# Minibinder substitutions against RecX

The target was the regulatory protein RecX from Weissella paramesenteroides.

Target sequence: MTLDEKLRFMLLQEYGLSKAIKDNTISDTDLKLIRKSTDNVIIQNEIDNILQNRTHKKVVENVTKYQRVQQLNGFAAARARLQYKNELQALFSSEKYVSDLDKQEIEKTLSR

Starting binder sequence: HRRRRSGRSREEILEELEEVVDDMQRLFTRFYIRKLRLLDRRRERGDDGDSEREEAALERSFEREMERELRKFERLLRELEAR

Structure prediction before any mutation:
């Protein structure tokens, strides 16, 4: 393989990686590994945007489910409430892609 | 029931070239992620002989698969030039 072919292959690799990231099929764990390993700022920014959007969706979903379950009584409701509470606490404490606004929403939701 | 009696049209060859490029991109993405996972495990658990053998096997598999795609690409280019 010539030098020119190697350079074109490298460019195909970078473009293919960006395309796979945009397809939104790569897991959070793998995206974090790629972000840590690449020095390409465009790829880093694409990964940050995806992880931020996914994290926001997780926060909204769990807040909504937690609020709905608070209106219910019984053992199943209590178990579900604990499950969503644990998810929200993990997002608040461990997930660096959670926004300050989402952290405030989690704190407000859990104080009830 | 269509039967092909002559060679492929120019448009069909171009479509197949695009498929081969897509396949090469998928092969690279899979290899890249697998290699990152391996290097990350090596960092956590230390360097050992199993990790080195696993990396070599991964690289050999990628090279074989990519070489097959590159041969397809070259054949399609020659077929396109004959049109």
């Amino acid at each position: 393989m010539t030098l020119d072919e190697k350079l074109r292959f490298m460019l195909l690799q970078e473009y293919g990686l960006s395309k796979a990231i945009k397809d939104n099929t790569i897991s959070d764990t793998d995206l974090k590994l790629i972000r840590k390993s690449t020095d390409n700022v465009i790829i880093q920014n694409e990964i940050d945007n995806i992880l931020q959007n996914r994290t926001h969706k997780k926060v909204v979903e769990n807040v909504t489910k937690y609020q709905r379950v608070q209106q219910l009584n019984g053992f199943a409701a209590a178990r579900a409430r604990l499950q969503y509470k644990n998810e929200l606490q993990a997002l608040f404490s461990s997930e660096k892609y959670v926004s300050d606004l989402d952290k405030q929403e989690i704190e407000k939701t859990l104080s009830r | 029931h269509r039967r092909r009696r002559s060679g492929r049209s120019r448009e069909e060859i171009l479509e197949e070239l695009e498929e081969v490029v897509d396949d090469m991109q998928r092969l690279f993405t899979r290899f890249y992620i697998r290699k990152l996972r391996l290097l990350d495990r090596r960092r956590e658990r230390g360097d050992d002989g199993d990790s080195e053998r696993e990396e070599a096997a991964l690289e050999r598999s990628f090279e074989r698969e990519m070489e097959r795609e590159l041969r397809k690409f070259e054949r399609l280019l020659r077929e396109l030039e004959a049109r």

All structures and effects here were computed rather than measured, with each effect reflecting how a structure prediction model rated the interface.

## Binder helix 2 and its neighbouring helix

The first candidate combined p.Leu36Tyr in binder helix 2 with p.Met66Leu in helix 3, and was a poorer predicted binder than the starting design. Neither design could be placed on RecX with confidence, so no contacts explained the difference. The starting design remained the current lead.

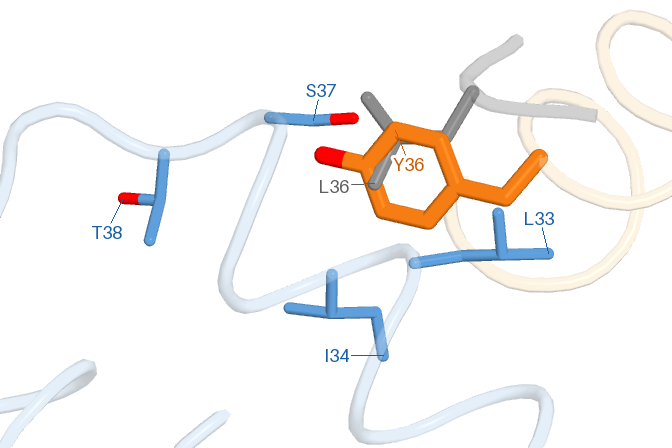
Binder p.Leu36Tyr, with the old side chain in gray, the new one in orange, and target Leu33, Ile34, Ser37 and Thr38 in blue. Each close-up shows one of several predicted models, with close polar atoms joined by dashes; the text counts only contacts that most of the models share.

The helix 2 substitution p.Asp22Asn left predicted binding about the same and was not kept. It removed a negative charge with little change in size, and the binder's placement stayed uncertain.

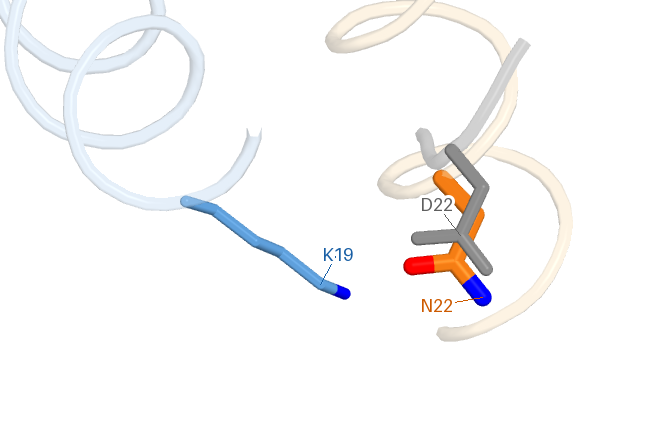
Binder p.Asp22Asn, shown with target Lys19.

Together, p.Glu18Asp, p.Thr29Pro and p.Tyr32Leu, all in helix 2, were predicted to weaken binding. With the complex still poorly defined and three residues changed at once, the loss could not be traced to any one of them. The set was dropped.

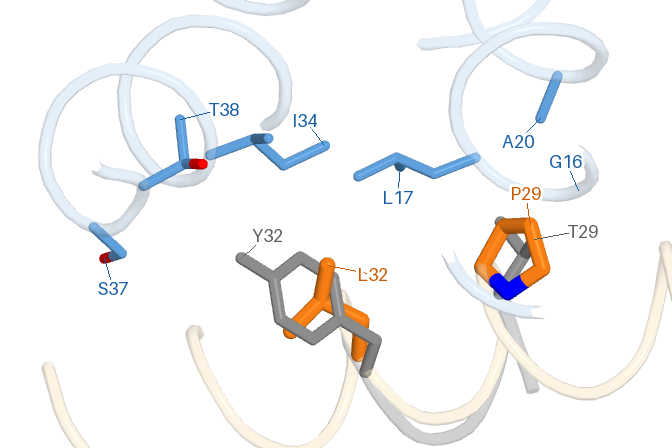
Binder p.Thr29Pro and p.Tyr32Leu, with target Gly16, Leu17, Ala20, Ile34, Ser37 and Thr38.

With p.Gln25Met in helix 2, the design was more likely to bind, by the model, and became the current lead. The binder now took a defined position, with Met25 against target Leu12, Tyr15 and Gly16. Methionine is about as long as glutamine but lacks its polar amide. It probably suited this nonpolar patch, where glycine leaves room for an incoming side chain.

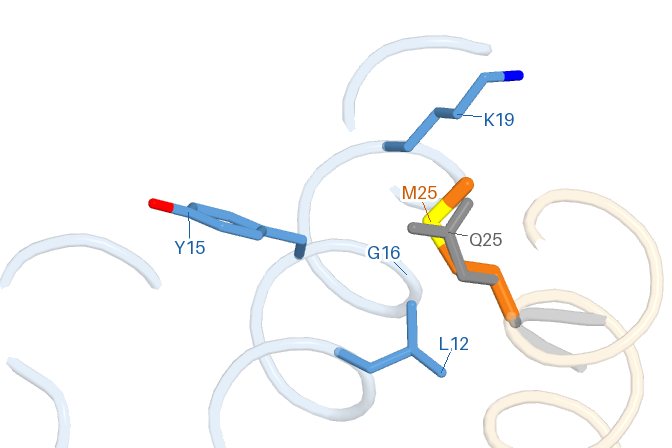
Binder p.Gln25Met, with target Leu12, Tyr15, Gly16 and Lys19.

One helical turn along, p.Phe28Asn made little difference to predicted binding. Binder Phe28 had rested against target Phe9, Leu12 and Gln13, whereas the smaller asparagine reached only Gln13. The ring therefore seemed to contribute less than its contacts suggested, although the current lead retained it.

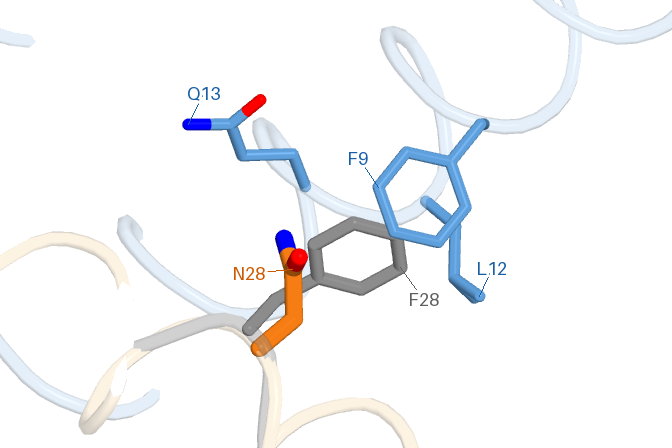
Binder p.Phe28Asn, with target Phe9, Leu12 and Gln13.

Pairing p.Val21Asp in helix 2 with p.Phe73Tyr in helix 3 was predicted to destabilize the complex. In the current lead, Val21 grazed target Leu12 and Phe73 had no consistent partner on RecX. The candidate could not be positioned reliably and was set aside, leaving open which substitution was responsible.

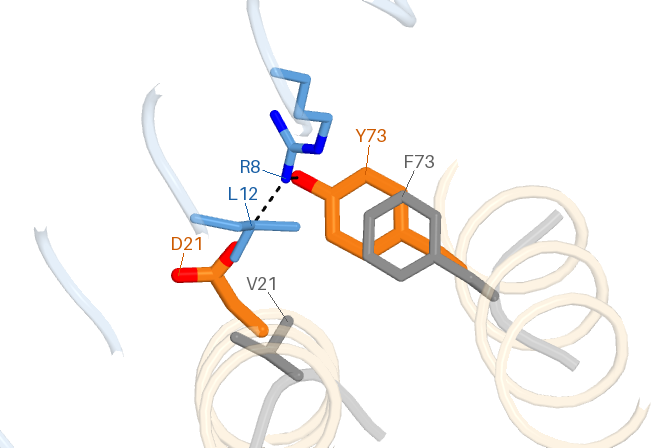
Binder p.Val21Asp and p.Phe73Tyr, with target Arg8 and Leu12.

On its own, p.Val21Asp gave a much poorer predicted binder, again without a dependable placement. Valine's slight contact with target Leu12 hardly accounted for so large a loss. In this background, a charge beside that leucine may have cost more in lost hydration than the interface could repay. Binder Val21 stayed.

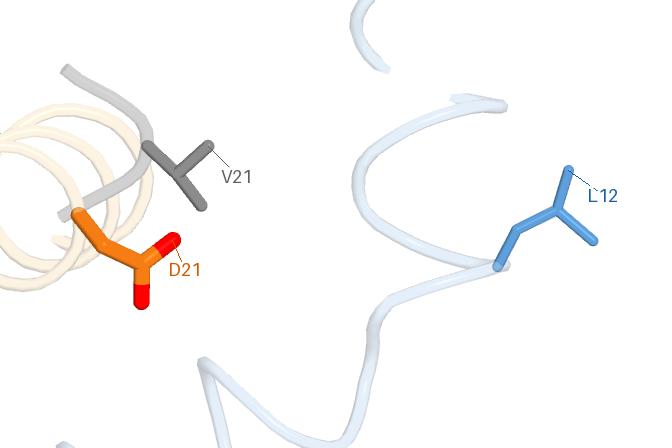
Binder p.Val21Asp, shown with target Leu12.

## Binder helix 3 and the flanks of the helix 2 face

A candidate carrying p.Leu36Phe in helix 2 and p.Phe62Trp and p.Met66Leu in helix 3 was far less likely to bind, by the model. Binder Leu36 had lain against target Ile34 and Ser37, while the other two positions made no lasting contact. The candidate lost its defined placement and was discarded. Crowding by the new ring at position 36 was one possibility, and disturbed packing within the binder was another.

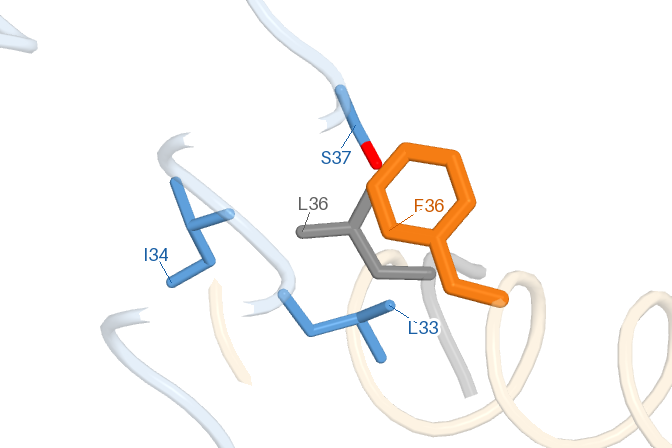
Binder p.Leu36Phe, with target Leu33, Ile34 and Ser37.

Predicted binding was essentially unchanged by p.Leu70Arg in helix 3. Neither leucine nor arginine engaged RecX consistently, which probably explained why adding a charge mattered so little. The current lead stood.

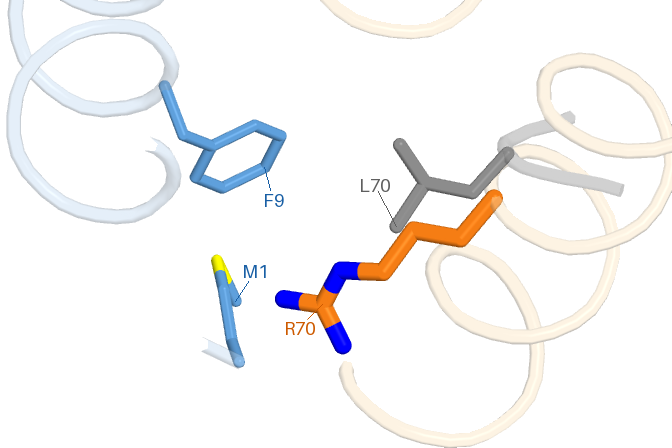
Binder p.Leu70Arg, with target Met1 and Phe9.

The helix 2 pair p.Val21Asp and p.Arg43Glu was predicted to weaken binding and was not adopted. Binder Arg43 had been close to target Lys36, so glutamate could in principle have relieved a repulsion. Any such benefit apparently fell short of offsetting the aspartate beside target Leu12, and the modelled complex was too uncertain to show new contacts.

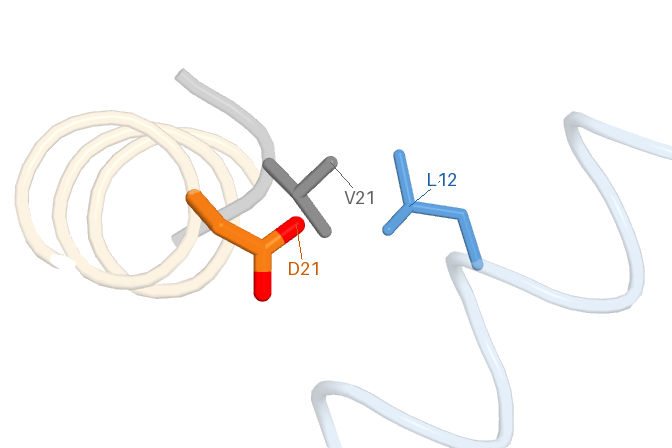
The p.Val21Asp substitution of this pair, with target Leu12.

Two adjacent substitutions in helix 3, p.Phe73Tyr and p.Glu74Arg, produced a better predicted binder, which became the current lead. Neither original residue had made a steady contact with RecX. Now binder Tyr73 brushed target Arg8, and binder Arg74 formed a salt bridge with target Glu5. Reversing the charge near that glutamate plausibly gave helix 3 a foothold, although the two substitutions were not tested singly.

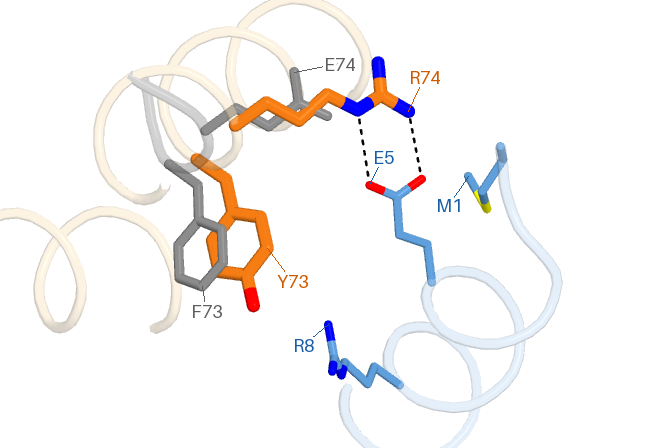
Binder p.Phe73Tyr and p.Glu74Arg, with target Met1, Glu5 and Arg8.

## The central patch, around target Leu12 and Gly16

With p.Phe28Gln in helix 2, the design was about as likely to bind as the current lead, by the model. Binder Phe28 had contacted only target Gln13 in this background. Glutamine lay against target Leu12 and Gln13 and made hydrogen bonds to the backbone of Phe9 and Gln13. Those bonds may simply have replaced bonds to water, and the substitution was not kept.

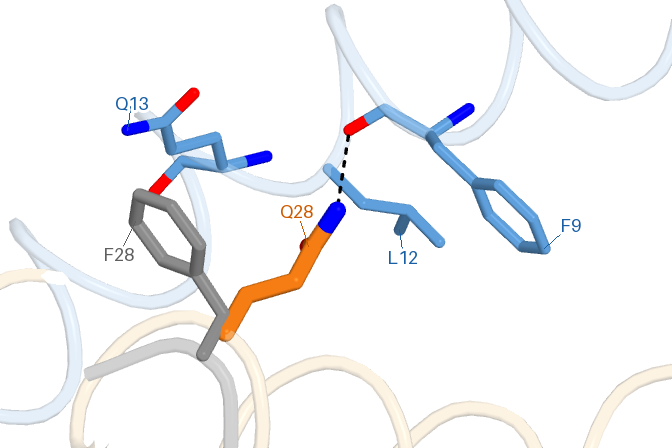
Binder p.Phe28Gln, with target Phe9, Leu12 and Gln13.

At the next position, p.Thr29Pro had no clear effect on the predicted stability of the complex. Threonine's hydrogen bond to the backbone of target Gly16 gave way to proline packing against target Gly16, Leu17 and Ala20. Proline often strains a helix, but its nonpolar contacts may have balanced both that cost and the lost bond. The current lead was unchanged.

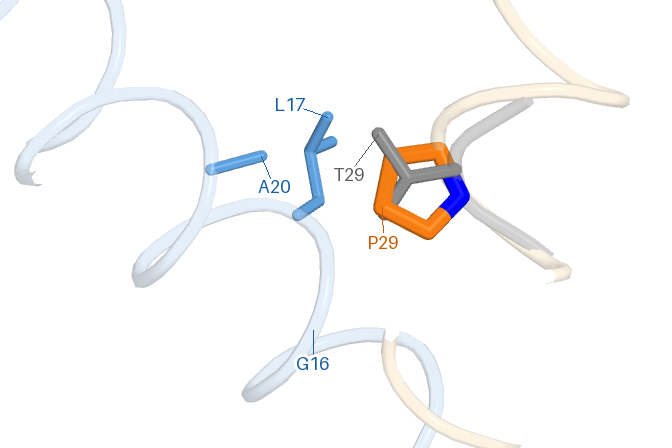
Binder p.Thr29Pro, with target Gly16, Leu17 and Ala20.

Combining p.Val21Asp, p.Thr29Pro and p.Leu70Arg was predicted to strengthen binding, and all three passed into the current lead. Where valine had only skimmed target Leu12, binder Asp21 packed against it and formed a salt bridge with target Arg8. Binder Pro29 again traded a hydrogen bond for contact with target Gly16, Leu17 and Ala20. Binder position 70 went from a faint touch on target Met1 to resting on target Phe9, and binder Tyr73 settled against target Arg8 and Phe9.

None of the three had helped alone, and the aspartate had been strongly unfavorable in an earlier lead. The intervening helix 3 substitutions may have helped it find a charged partner, but no single substitution could be credited with the gain.

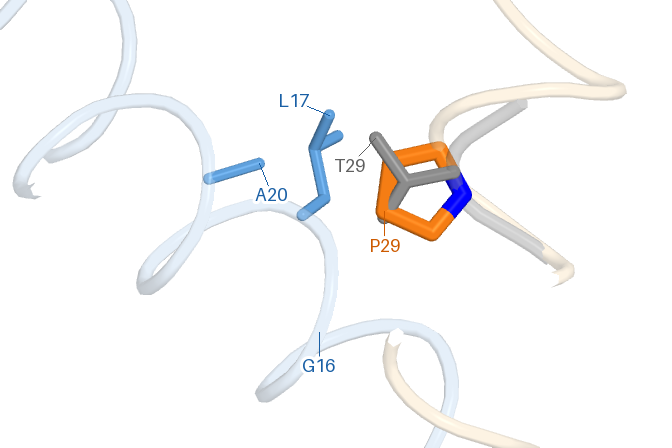
The p.Thr29Pro substitution of this combination, with target Gly16, Leu17 and Ala20.

## The patches around target Ile34, Phe9 and Glu5

The substitutions p.Leu36Thr in helix 2 and p.Arg74Ala in helix 3 were together predicted to destabilize the complex severely, and were rejected. Binder Leu36 had covered target Leu33, Ile34 and Ser37, while binder Arg74 had paired with target Glu5. No reliable arrangement remained. Threonine offers less nonpolar surface and alanine cannot form a salt bridge, so either end of the interface, or both, may have loosened.

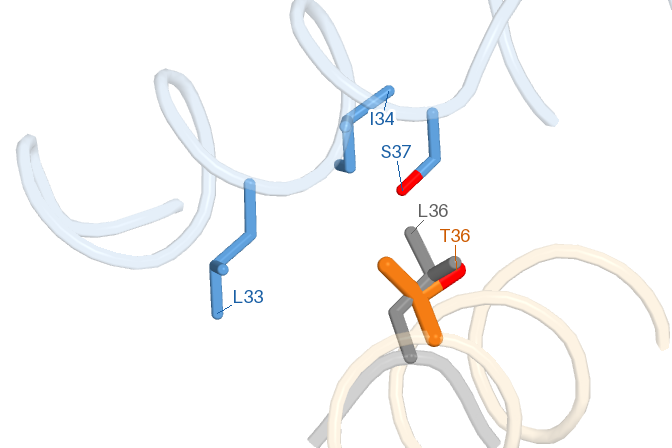
Binder p.Leu36Thr, with target Leu33, Ile34 and Ser37.

In helix 2, p.Met24Val yielded a better predicted binder and was carried into the current lead. Valine met the same target residues as methionine, Phe9 and Leu12. Elsewhere, binder Val20 gained contact with target Phe9, while binder Tyr73 lost a hydrogen bond to target Arg8. The shorter side chain may have let helix 2 fit more closely around the target's aromatic ring.

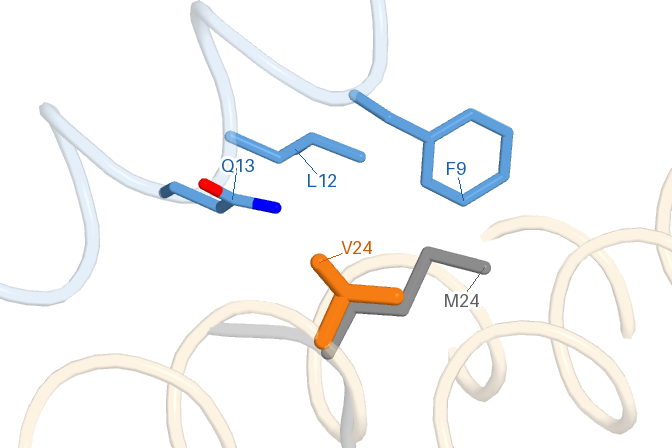
Binder p.Met24Val, with target Phe9, Leu12 and Gln13.

Further along helix 2, p.Ile33Arg made the design much less likely to bind, by the model. Binder Ile33 had nestled among target Ile26, Asp30 and Ile34, and with arginine the binder's position became uncertain. Despite the nearby aspartate, the site seemed to favor nonpolar bulk between the target's two isoleucines. Binder Ile33 was retained.

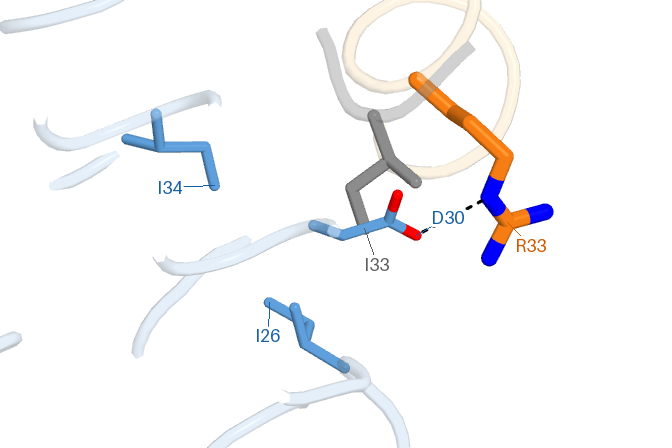
Binder p.Ile33Arg, with target Ile26, Asp30 and Ile34.

The helix 3 substitution p.Arg74Tyr gave a comparable predicted binder and was not taken forward. Tyrosine still lay against target Glu5, with a hydrogen bond in place of the salt bridge, while binder Val20 lost its contact with target Phe9. A positive charge thus appeared dispensable when a large side chain could both reach the glutamate and bond to it.

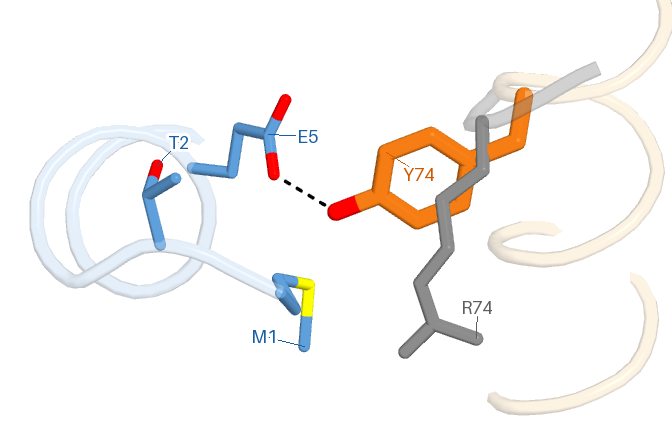
Binder p.Arg74Tyr, with target Met1, Thr2 and Glu5.

Introducing p.Asp21Tyr and p.Ile33Thr into helix 2 was predicted to weaken binding greatly, so the current lead stood. The candidate had no trustworthy placement. Tyrosine could not preserve aspartate's salt bridge to target Arg8 and may have crowded target Leu12. Threonine, smaller and more polar than isoleucine, was probably a poorer match for target Ile26 and Ile34. Their separate effects were unresolved.

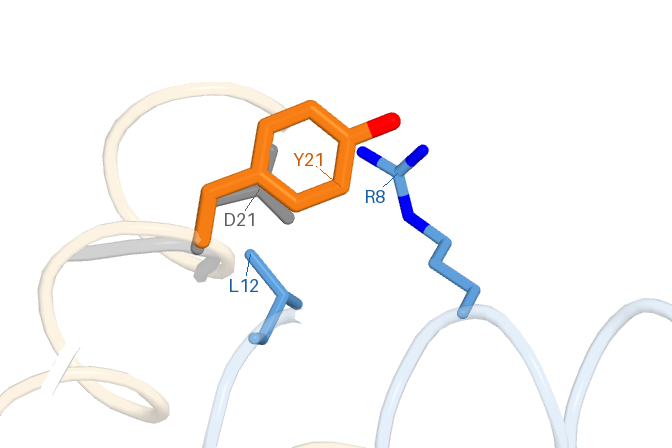
Binder p.Asp21Tyr, laid onto the earlier design's pose, with target Arg8 and Leu12.

## The whole interface

The best design overall carried p.Val21Asp, p.Met24Val, p.Gln25Met, p.Thr29Pro, p.Leu70Arg, p.Phe73Tyr and p.Glu74Arg. It was a far better predicted binder than the starting design, and its interface was modelled with confidence.

Final binder sequence: HRRRRSGRSREEILEELEEVDDDVMRLFPRFYIRKLRLLDRRRERGDDGDSEREEAALERSFEREMERERRKYRRLLRELEAR

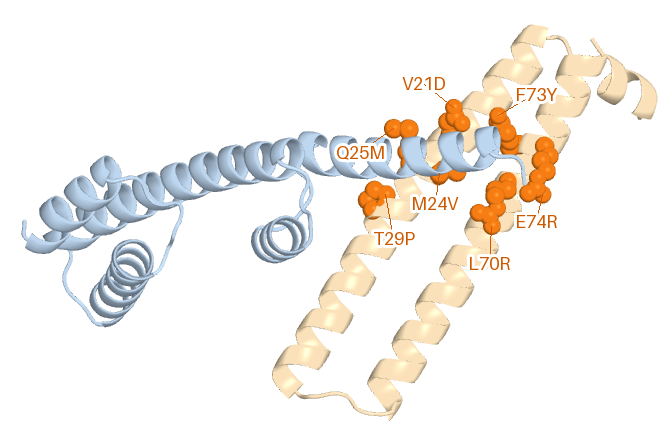
The final complex, with RecX in pale blue, the binder in pale orange, and side chains that differ from the start as orange spheres.

The predictions favored a largely nonpolar face on binder helix 2. The clearest single-substitution evidence supported methionine at position 25 against target Leu12, Tyr15 and Gly16, compact valine at 24 against target Phe9 and Leu12, and isoleucine at 33 between target Ile26 and Ile34. Binder Tyr32 and Leu36 extended this face, but were changed only in combinations. Position 28 accepted aromatic or amide side chains, and position 29 accepted threonine or proline.

Around that face, the favored design matched the target's charges. Binder Asp21 paired with target Arg8, and binder Arg74 with target Glu5, where a hydrogen-bonding tyrosine served about equally well. Binder Arg37 and Asp40 formed salt bridges with target Asp30 and Lys36, respectively, though neither was varied. From helix 3, binder Met66, Arg70 and Tyr73 gathered around target Phe9.

The predictions argued against arginine at binder position 33, and against combinations that replaced binder Leu36 with an aromatic residue or put threonine at 33 or 36. Aspartate at 21 depended on its surroundings: it was disfavored in the earlier background, and belonged to a better predicted binder only alongside Pro29, Arg70, Tyr73 and Arg74, where it could pair with the target's Arg8.